Interviewer: A lone tryptophan sits on a strand beside the helices that form this site on the target, an addiction module antitoxin from Pseudomonadota.

The target sequence: MLVKWRPEAIVALTEIIDYIEQHNPISAASLHRTIVAATEHLSSMPYGFKQGRLSGTREMVVHPNYLVVYRVLEQVEILNVLHTRQEYPSDTIVLFHSTLRQ

The starting antibody Fv: VH: EVQLVESGGGLVQPGGSLRLSCAASGFNIGFYNMNWVRQAPGKGLEWVGEIDSLVLGSTTHYAESVKGRFTISRDDSKNSLYLQMNSLKTEDTAVYYCARRQLFQSESGRNVSGLDPWGQGTTVTVSS VL: DIVMTQTPLSLSVTPGQPASISCKSSQSLSDSDVFSPLNWVLQKPGQSPQRLIYEVSNRFSGVPDRFSGSGSGTDFTLKISRVEAEDVGVYYCMQGGSPITFGQGTKLEIK

Co-folded model of the target and the binder:
Amino acid sequence: MLVKWRPEAIVALTEIIDYIEQHNPISAASLHRTIVAATEHLSSMPYGFKQGRLSGTREMVVHPNYLVVYRVLEQVEILNVLHTRQEYPSDTIVLFHSTLRQ
Amino acid sequence: EVQLVESGGGLVQPGGSLRLSCAASGFNIGFYNMNWVRQAPGKGLEWVGEIDSLVLGSTTHYAESVKGRFTISRDDSKNSLYLQMNSLKTEDTAVYYCARRQLFQSESGRNVSGLDPWGQGTTVTVSS
Amino acid sequence: DIVMTQTPLSLSVTPGQPASISCKSSQSLSDSDVFSPLNWVLQKPGQSPQRLIYEVSNRFSGVPDRFSGSGSGTDFTLKISRVEAEDVGVYYCMQGGSPITFGQGTKLEIK
């Protein structure tokens, strides 16, 4: 089963990784590798993770502080990458990950 | 500070081959889509191709004018991007730039894509 | 591929006067699912290209406020309210989709 990243998810990942890399490049590389490996598992085990907070989605915890939101259609679609303490579905202004930007 | 430095340009005969390198510093090259853009003498910018980030599977994309002749690759251990150019033609004469595709969410909440940083360029001259 | 067409291709401007550059795309650039907002790029003489404007109208950090972008759909404009000597160079519009495409460039010179 193919895995496709929605633009929003690519942007979210990039912003998280950019922020972490400025402070700890080793941690950024480690998180990035973990997310890559976890999303590759979705191609063979698309239903292996818990149902998400939004109807029709699933959540894959990839790190104590980060999770991946996805859905299963004809292909796996990666919808977002979030901090695990982030409220979602959410507004932009109260999110902890927005304070991690910069 | 993020930086890109190209190298490997030179003079080559039509039909020849050349390999360009682009060394990245200040960021991990595998986190981003990376691009080659060229500029023929006295001409504008022309996109050559792109390699996707590691998370997107490192898939390569090429302009029609170079497809089948040029190959983009990345060596993550050297934090470097490469352009292998085969079957070179005189119209391939240009300054070749590497550039990183930067992604962020704008203040309006829309997805933004642009090229930053750019390298300083390396010159390829194809002539008999 | 989306064709980007710039006009004029060359401008000669007295310092302190305004300048305006038009960019038209062969297809609408509005889509929430793609990375195709319009960018403007400047190449100063003897230098590599550098970022200027993203998402039609947003200036990158360090870009003076005399630069402004506008437009929607297929029609976009870059304006410089008062041209300075340091603004000399070639201005390109760029759509950031797949494939990336550039306008032909507009060379700005000082009289």

How should I read the results?

Designer: Every structure and change in binding is computed, not measured. Binder residues carry HC or LC, for heavy or light chain, and all others are the target's. Numbering is sequential along each chain. Each mutant is compared with the template, the best design so far.

Interviewer: LC Gly97, in CDR-L3, has no stable target contact. Should LC Gly97 to Ala bind worse than the template?

Designer: Yes, it is predicted to. Alanine gains no contact, while HC Phe31 loses Glu21 and HC Leu103 loses Ile10. The added methyl may disturb neighbouring loops.

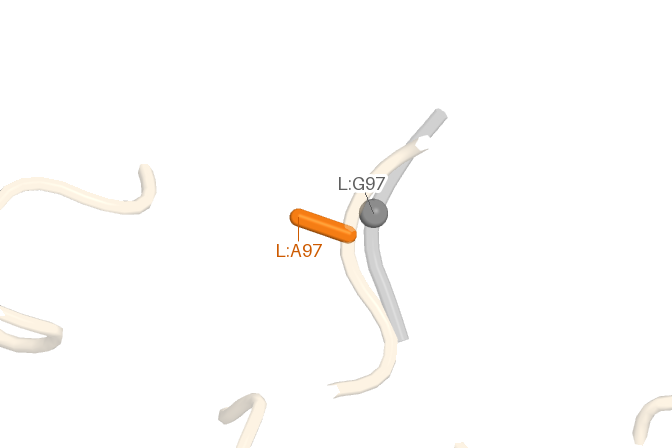
LC Gly97 to Ala, old side chain gray and new orange, with no target residue, otherwise blue, near enough to draw. Each close-up shows one of several predicted models, with close polar atoms joined by dashes; the description keeps to bonds found in a majority of the models.

Interviewer: HC Leu56, in CDR-H2, rests against Trp5 and Ile10. Characterise HC Leu56 to Val.

Designer: Greatly impaired binding is predicted, with no reliable placement of the binder. Shorter, beta-branched valine may fit this hydrophobic patch poorly.

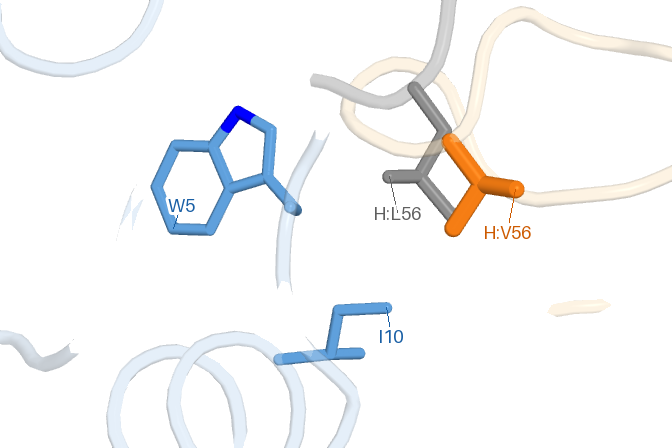
HC Leu56 to Val, with target Trp5 and Ile10.

Interviewer: HC Asn111, in CDR-H3, touches Val11. Is HC Asn111 to Trp worth keeping?

Designer: No, predicted binding declines sharply, and the pose becomes uncertain. The indole is probably too bulky here.

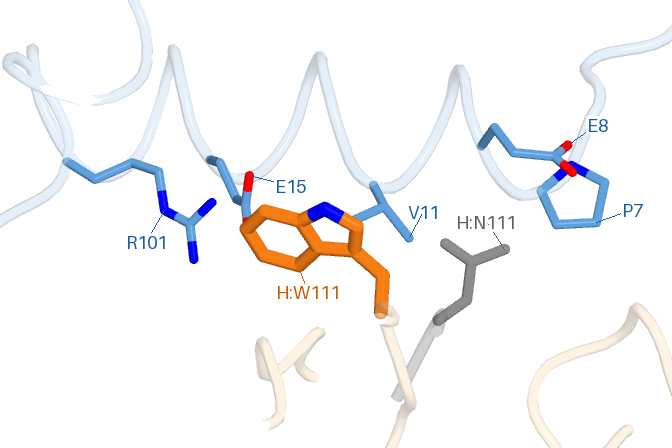
HC Asn111 to Trp, laid onto the earlier pose, with target Pro7, Glu8 and Val11.

Interviewer: HC Leu54, in CDR-H2, leans on His32. Should I expect a boost from HC Leu54 to Met?

Designer: No, expect a decline. Methionine still meets His32, but the binder shifts, perhaps to accommodate the longer side chain.

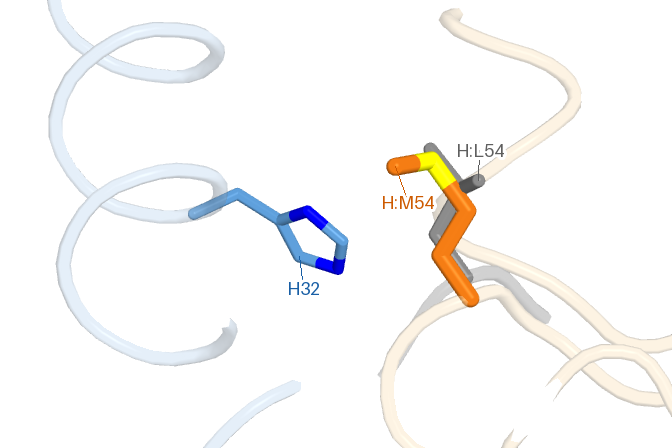
HC Leu54 to Met, with target His32.

Interviewer: HC Phe104, in CDR-H3, grazes Val11 and Glu15, while LC Asp33, in CDR-L1, has no lasting contact. Does HC Phe104 to Leu with LC Asp33 to Ser bind worse?

Designer: Yes, far worse in the prediction, with no dependable pose. Either edit could be responsible.

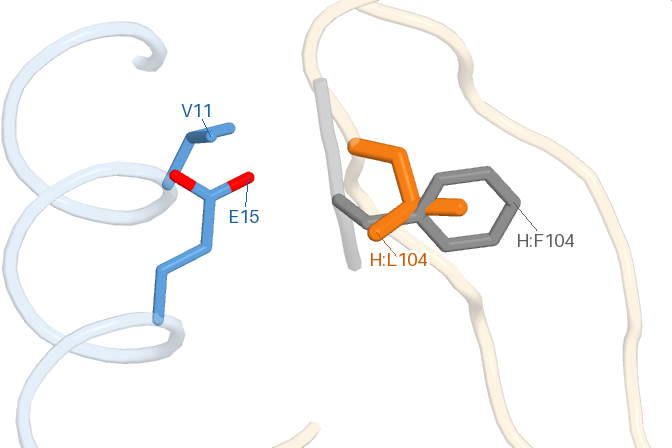
HC Phe104 to Leu, with target Val11 and Glu15.

Interviewer: At that same lightly touching position, characterise HC Phe104 to Pro alone.

Designer: Severely impaired predicted binding, again without a trustworthy pose. The ring may support the loop's shape, though proline could also distort the backbone.

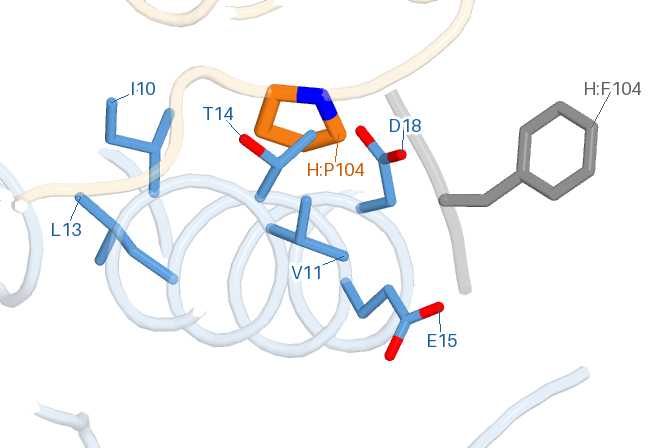
HC Phe104 to Pro, laid onto the earlier pose, with target Val11, Thr14 and Glu15.

Interviewer: HC Asp116, in CDR-H3, has no regular target partner. Is HC Asp116 to Tyr worth adopting?

Designer: Yes, predicted binding improves, and this becomes the template. Tyrosine has no partner either, but HC Tyr32 gains a hydrogen bond to Glu21, while HC Leu103 loses Ile10. The benefit is presumably indirect.

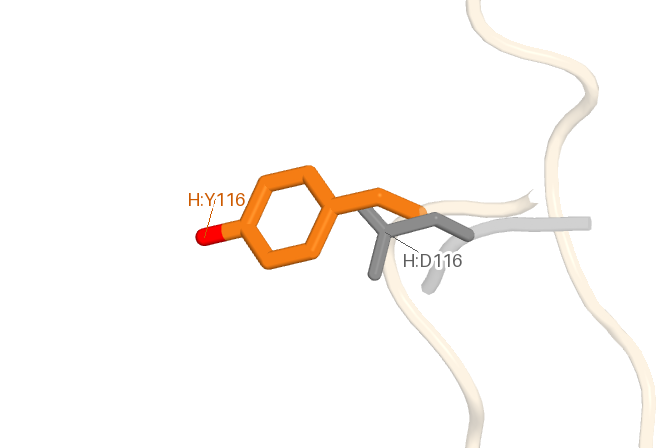
HC Asp116 to Tyr, with no target residue near enough to draw.

Interviewer: In CDR-H3, the HC Gln105 backbone hydrogen-bonds to Glu15, and HC Asn111 touches Val11. Should HC Gln105 to Lys with HC Asn111 to Pro boost binding?

Designer: Yes, a boost is predicted, and both enter the template. Lysine lies against Val11, and proline against Pro7 and Glu8. HC Phe31 loses Ala28, and HC Tyr32 loses its Asp18 packing and Glu21 bond. Proline may stiffen the loop and lysine may suit the acidic helix, but their effects cannot be separated.

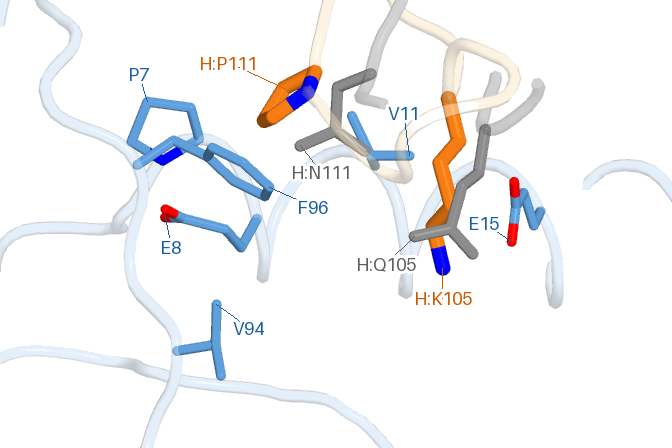
HC Gln105 to Lys and HC Asn111 to Pro, with target Pro7, Glu8, Val11 and Glu15.

Interviewer: HC Asn28, in CDR-H1, hydrogen-bonds to Glu21 through its backbone. Should HC Asn28 to Thr bind worse?

Designer: No, expect about the same, so the template stays. Threonine also bonds to Glu21, apparently an even exchange, and HC Arg101 picks up Leu100.

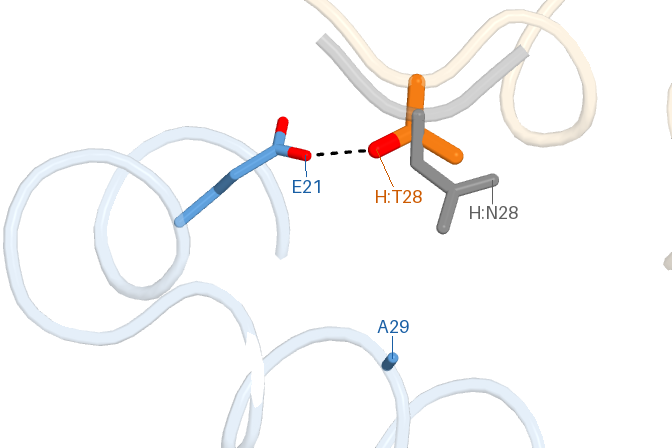
HC Asn28 to Thr, with target Glu21 and Ala29.

Interviewer: HC Glu50, in CDR-H2, makes no consistent contact. Characterise HC Glu50 to Asp.

Designer: Essentially unchanged predicted binding. Aspartate keeps the charge and likewise finds no partner.

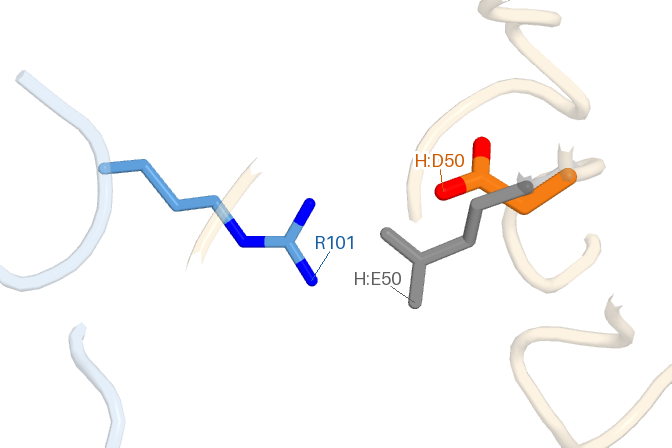
HC Glu50 to Asp, with target Arg101.

Interviewer: LC Ser98, in CDR-L3, also lacks a stable contact. Is LC Ser98 to Gly worth keeping?

Designer: Not especially, as computed binding barely changes. Glycine only brushes Thr99.

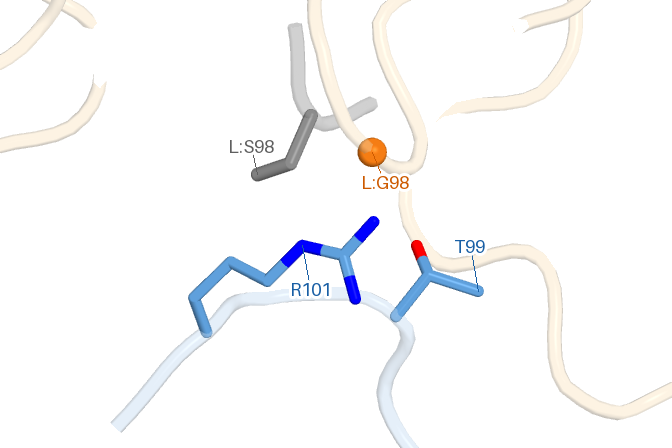
LC Ser98 to Gly, with target Thr99 and Arg101.

Interviewer: HC Leu56 still covers Trp5 and Ile10. Should I expect a boost from HC Leu56 to Arg?

Designer: No, expect a decline. Arginine keeps Ile10 but loses Trp5, again suggesting that leucine fits this patch better.

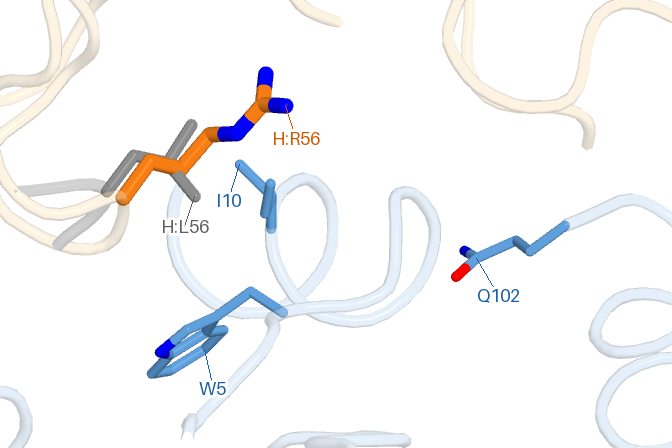
HC Leu56 to Arg, with target Trp5, Ile10 and Gln102.

Interviewer: HC Leu103, in CDR-H3, meets Ile10 in the current template. Should HC Leu103 to Thr bind worse?

Designer: No, it is modelled as about the same, and leucine stays. Threonine hydrogen-bonds to Thr14, which may offset the lost packing.

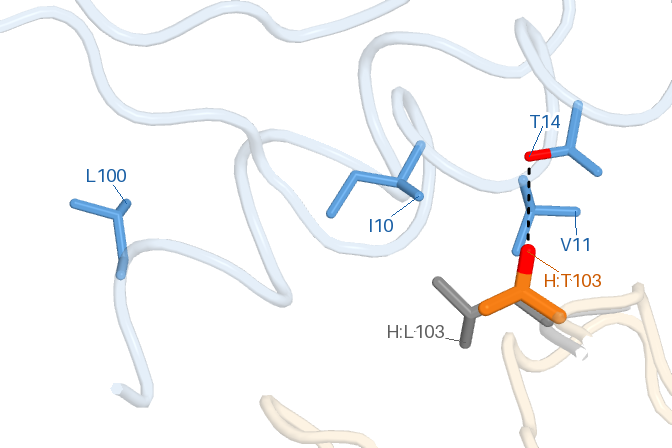
HC Leu103 to Thr, with target Ile10, Val11 and Thr14.

Interviewer: Characterise HC Leu56 to Arg with LC Asp31 to Ala. The leucine sits on Trp5 and Ile10, and the CDR-L1 aspartate has no firm contact.

Designer: Impaired binding is predicted. Arginine touches Ile10 and hydrogen-bonds to the Trp5 backbone, alanine gains nothing, and HC Val55 loses Val36. The new bond seemingly cannot replace leucine's fit.

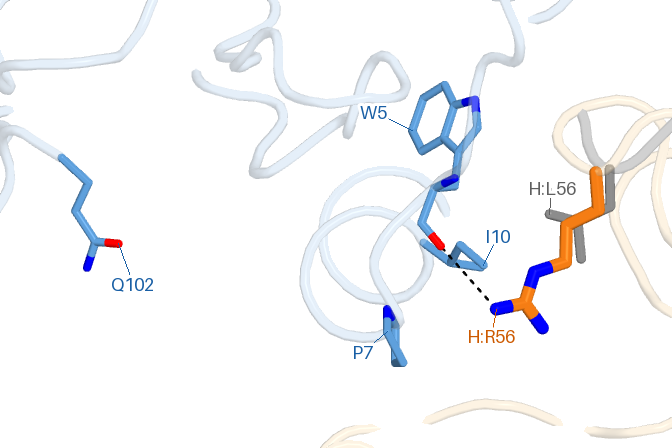
HC Leu56 to Arg, with target Trp5, Pro7 and Ile10.

Interviewer: HC Gly30, in CDR-H1, just reaches His32. Is HC Gly30 to Tyr worth adopting?

Designer: No, predicted binding falls steeply. Tyrosine still only skims His32. HC Arg101 and LC Ser98 gain contact with Leu100, but HC Leu56 leaves Trp5. Replacing glycine may strain the loop and reseat the binder.

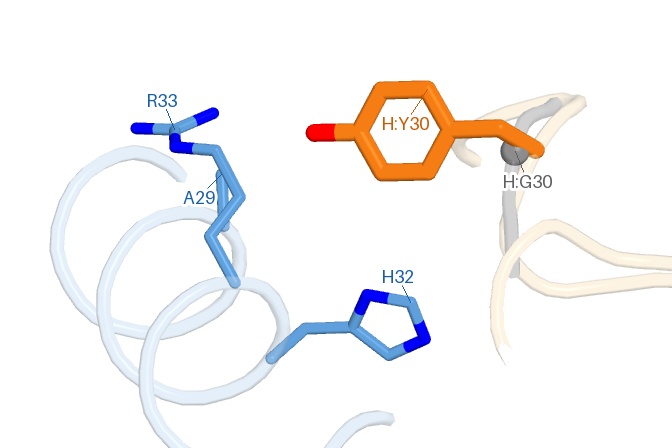
HC Gly30 to Tyr, with target Ala29, His32 and Arg33.

Interviewer: Should HC Leu56 to Phe with LC Pro37 to Gly boost binding? The leucine contacts Trp5 and Ile10, while the CDR-L1 proline has no settled partner.

Designer: No, expect a large decline. Phenylalanine retains only Ile10, glycine adds no contact, and HC Val55 loses Leu13 and Val36. The ring may crowd the patch, or glycine may loosen its own loop.

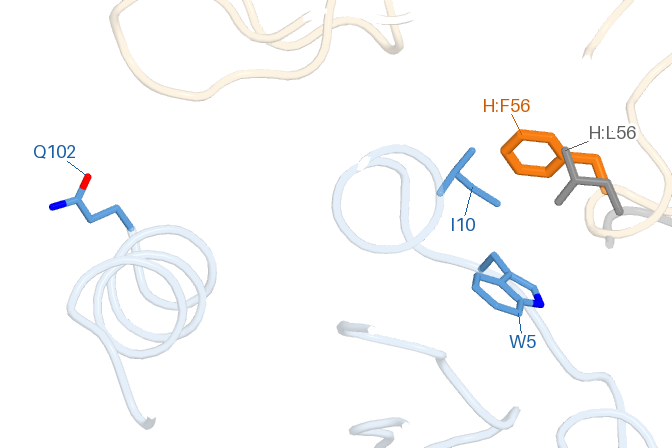
HC Leu56 to Phe, with target Trp5, Ile10 and Gln102.

Interviewer: HC Phe31, in CDR-H1, lies against Ile17 and His32. Should HC Phe31 to Leu bind worse?

Designer: No, it is predicted to bind better and becomes the template. Leucine keeps both partners and adds Leu13 and Thr14, perhaps nestling closer than a flat ring can. HC Tyr32 regains its Asp18 packing, and HC Asp52 forms a salt bridge with target Arg101. HC Val55 trades Leu13 and Val36 for Ile10, and HC Asn28 loses its Glu21 bond.

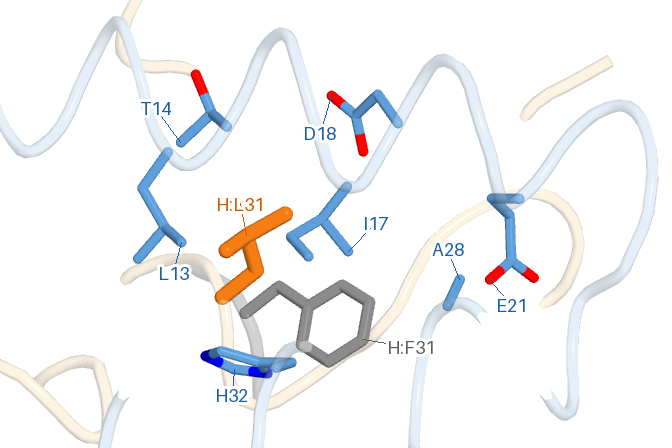
HC Phe31 to Leu, with target Leu13, Thr14, Ile17 and His32.

Interviewer: Which design is best overall?

Designer: That template, combining HC Phe31 to Leu, HC Gln105 to Lys, HC Asn111 to Pro and HC Asp116 to Tyr. It is predicted to bind far better than the start, with a confidently modelled interface.

Its sequence: VH: EVQLVESGGGLVQPGGSLRLSCAASGFNIGLYNMNWVRQAPGKGLEWVGEIDSLVLGSTTHYAESVKGRFTISRDDSKNSLYLQMNSLKTEDTAVYYCARRQLFKSESGRPVSGLYPWGQGTTVTVSS VL: DIVMTQTPLSLSVTPGQPASISCKSSQSLSDSDVFSPLNWVLQKPGQSPQRLIYEVSNRFSGVPDRFSGSGSGTDFTLKISRVEAEDVGVYYCMQGGSPITFGQGTKLEIK

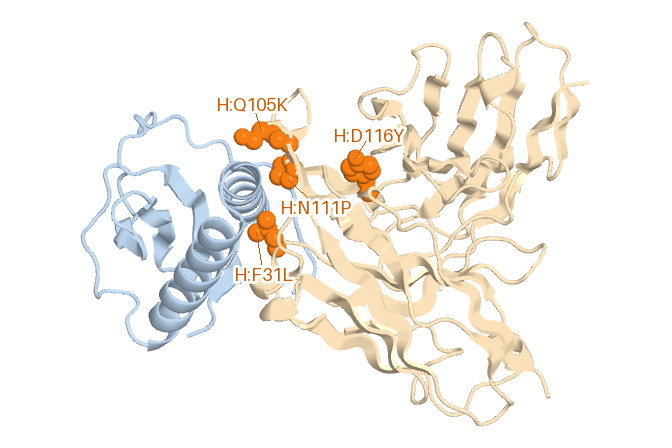
The final complex, target pale blue and binder pale orange, with side chains that differ from the start as orange spheres.

Interviewer: What does this target want from a binder?

Designer: The predictions favor aliphatic side chains on its hydrophobic face: HC Leu31 against Leu13 and Ile17, and HC Val55 and HC Leu56 over the Trp5 and Ile10 patch. As a pair, they favor HC Pro111 by Pro7 and Phe96, and HC Lys105, which ends up salt-bridged to Glu15.

Polar partners surround that core. HC Tyr32 bonds to Asp18, and acidic HC Glu50 and HC Asp52 pair with target Arg101, although HC Arg101 puts a like charge nearby. LC Ser32 and LC Val34 bond to Thr99 in the target's tail, while LC Phe35 covers Leu100.

The predictions tolerate threonine in place of HC Asn28 or HC Leu103. They argue against the tested replacements for HC Leu54, HC Leu56 and HC Phe104, tryptophan at HC position 111, and enlarging HC Gly30 or LC Gly97, even though those glycines hardly meet the target.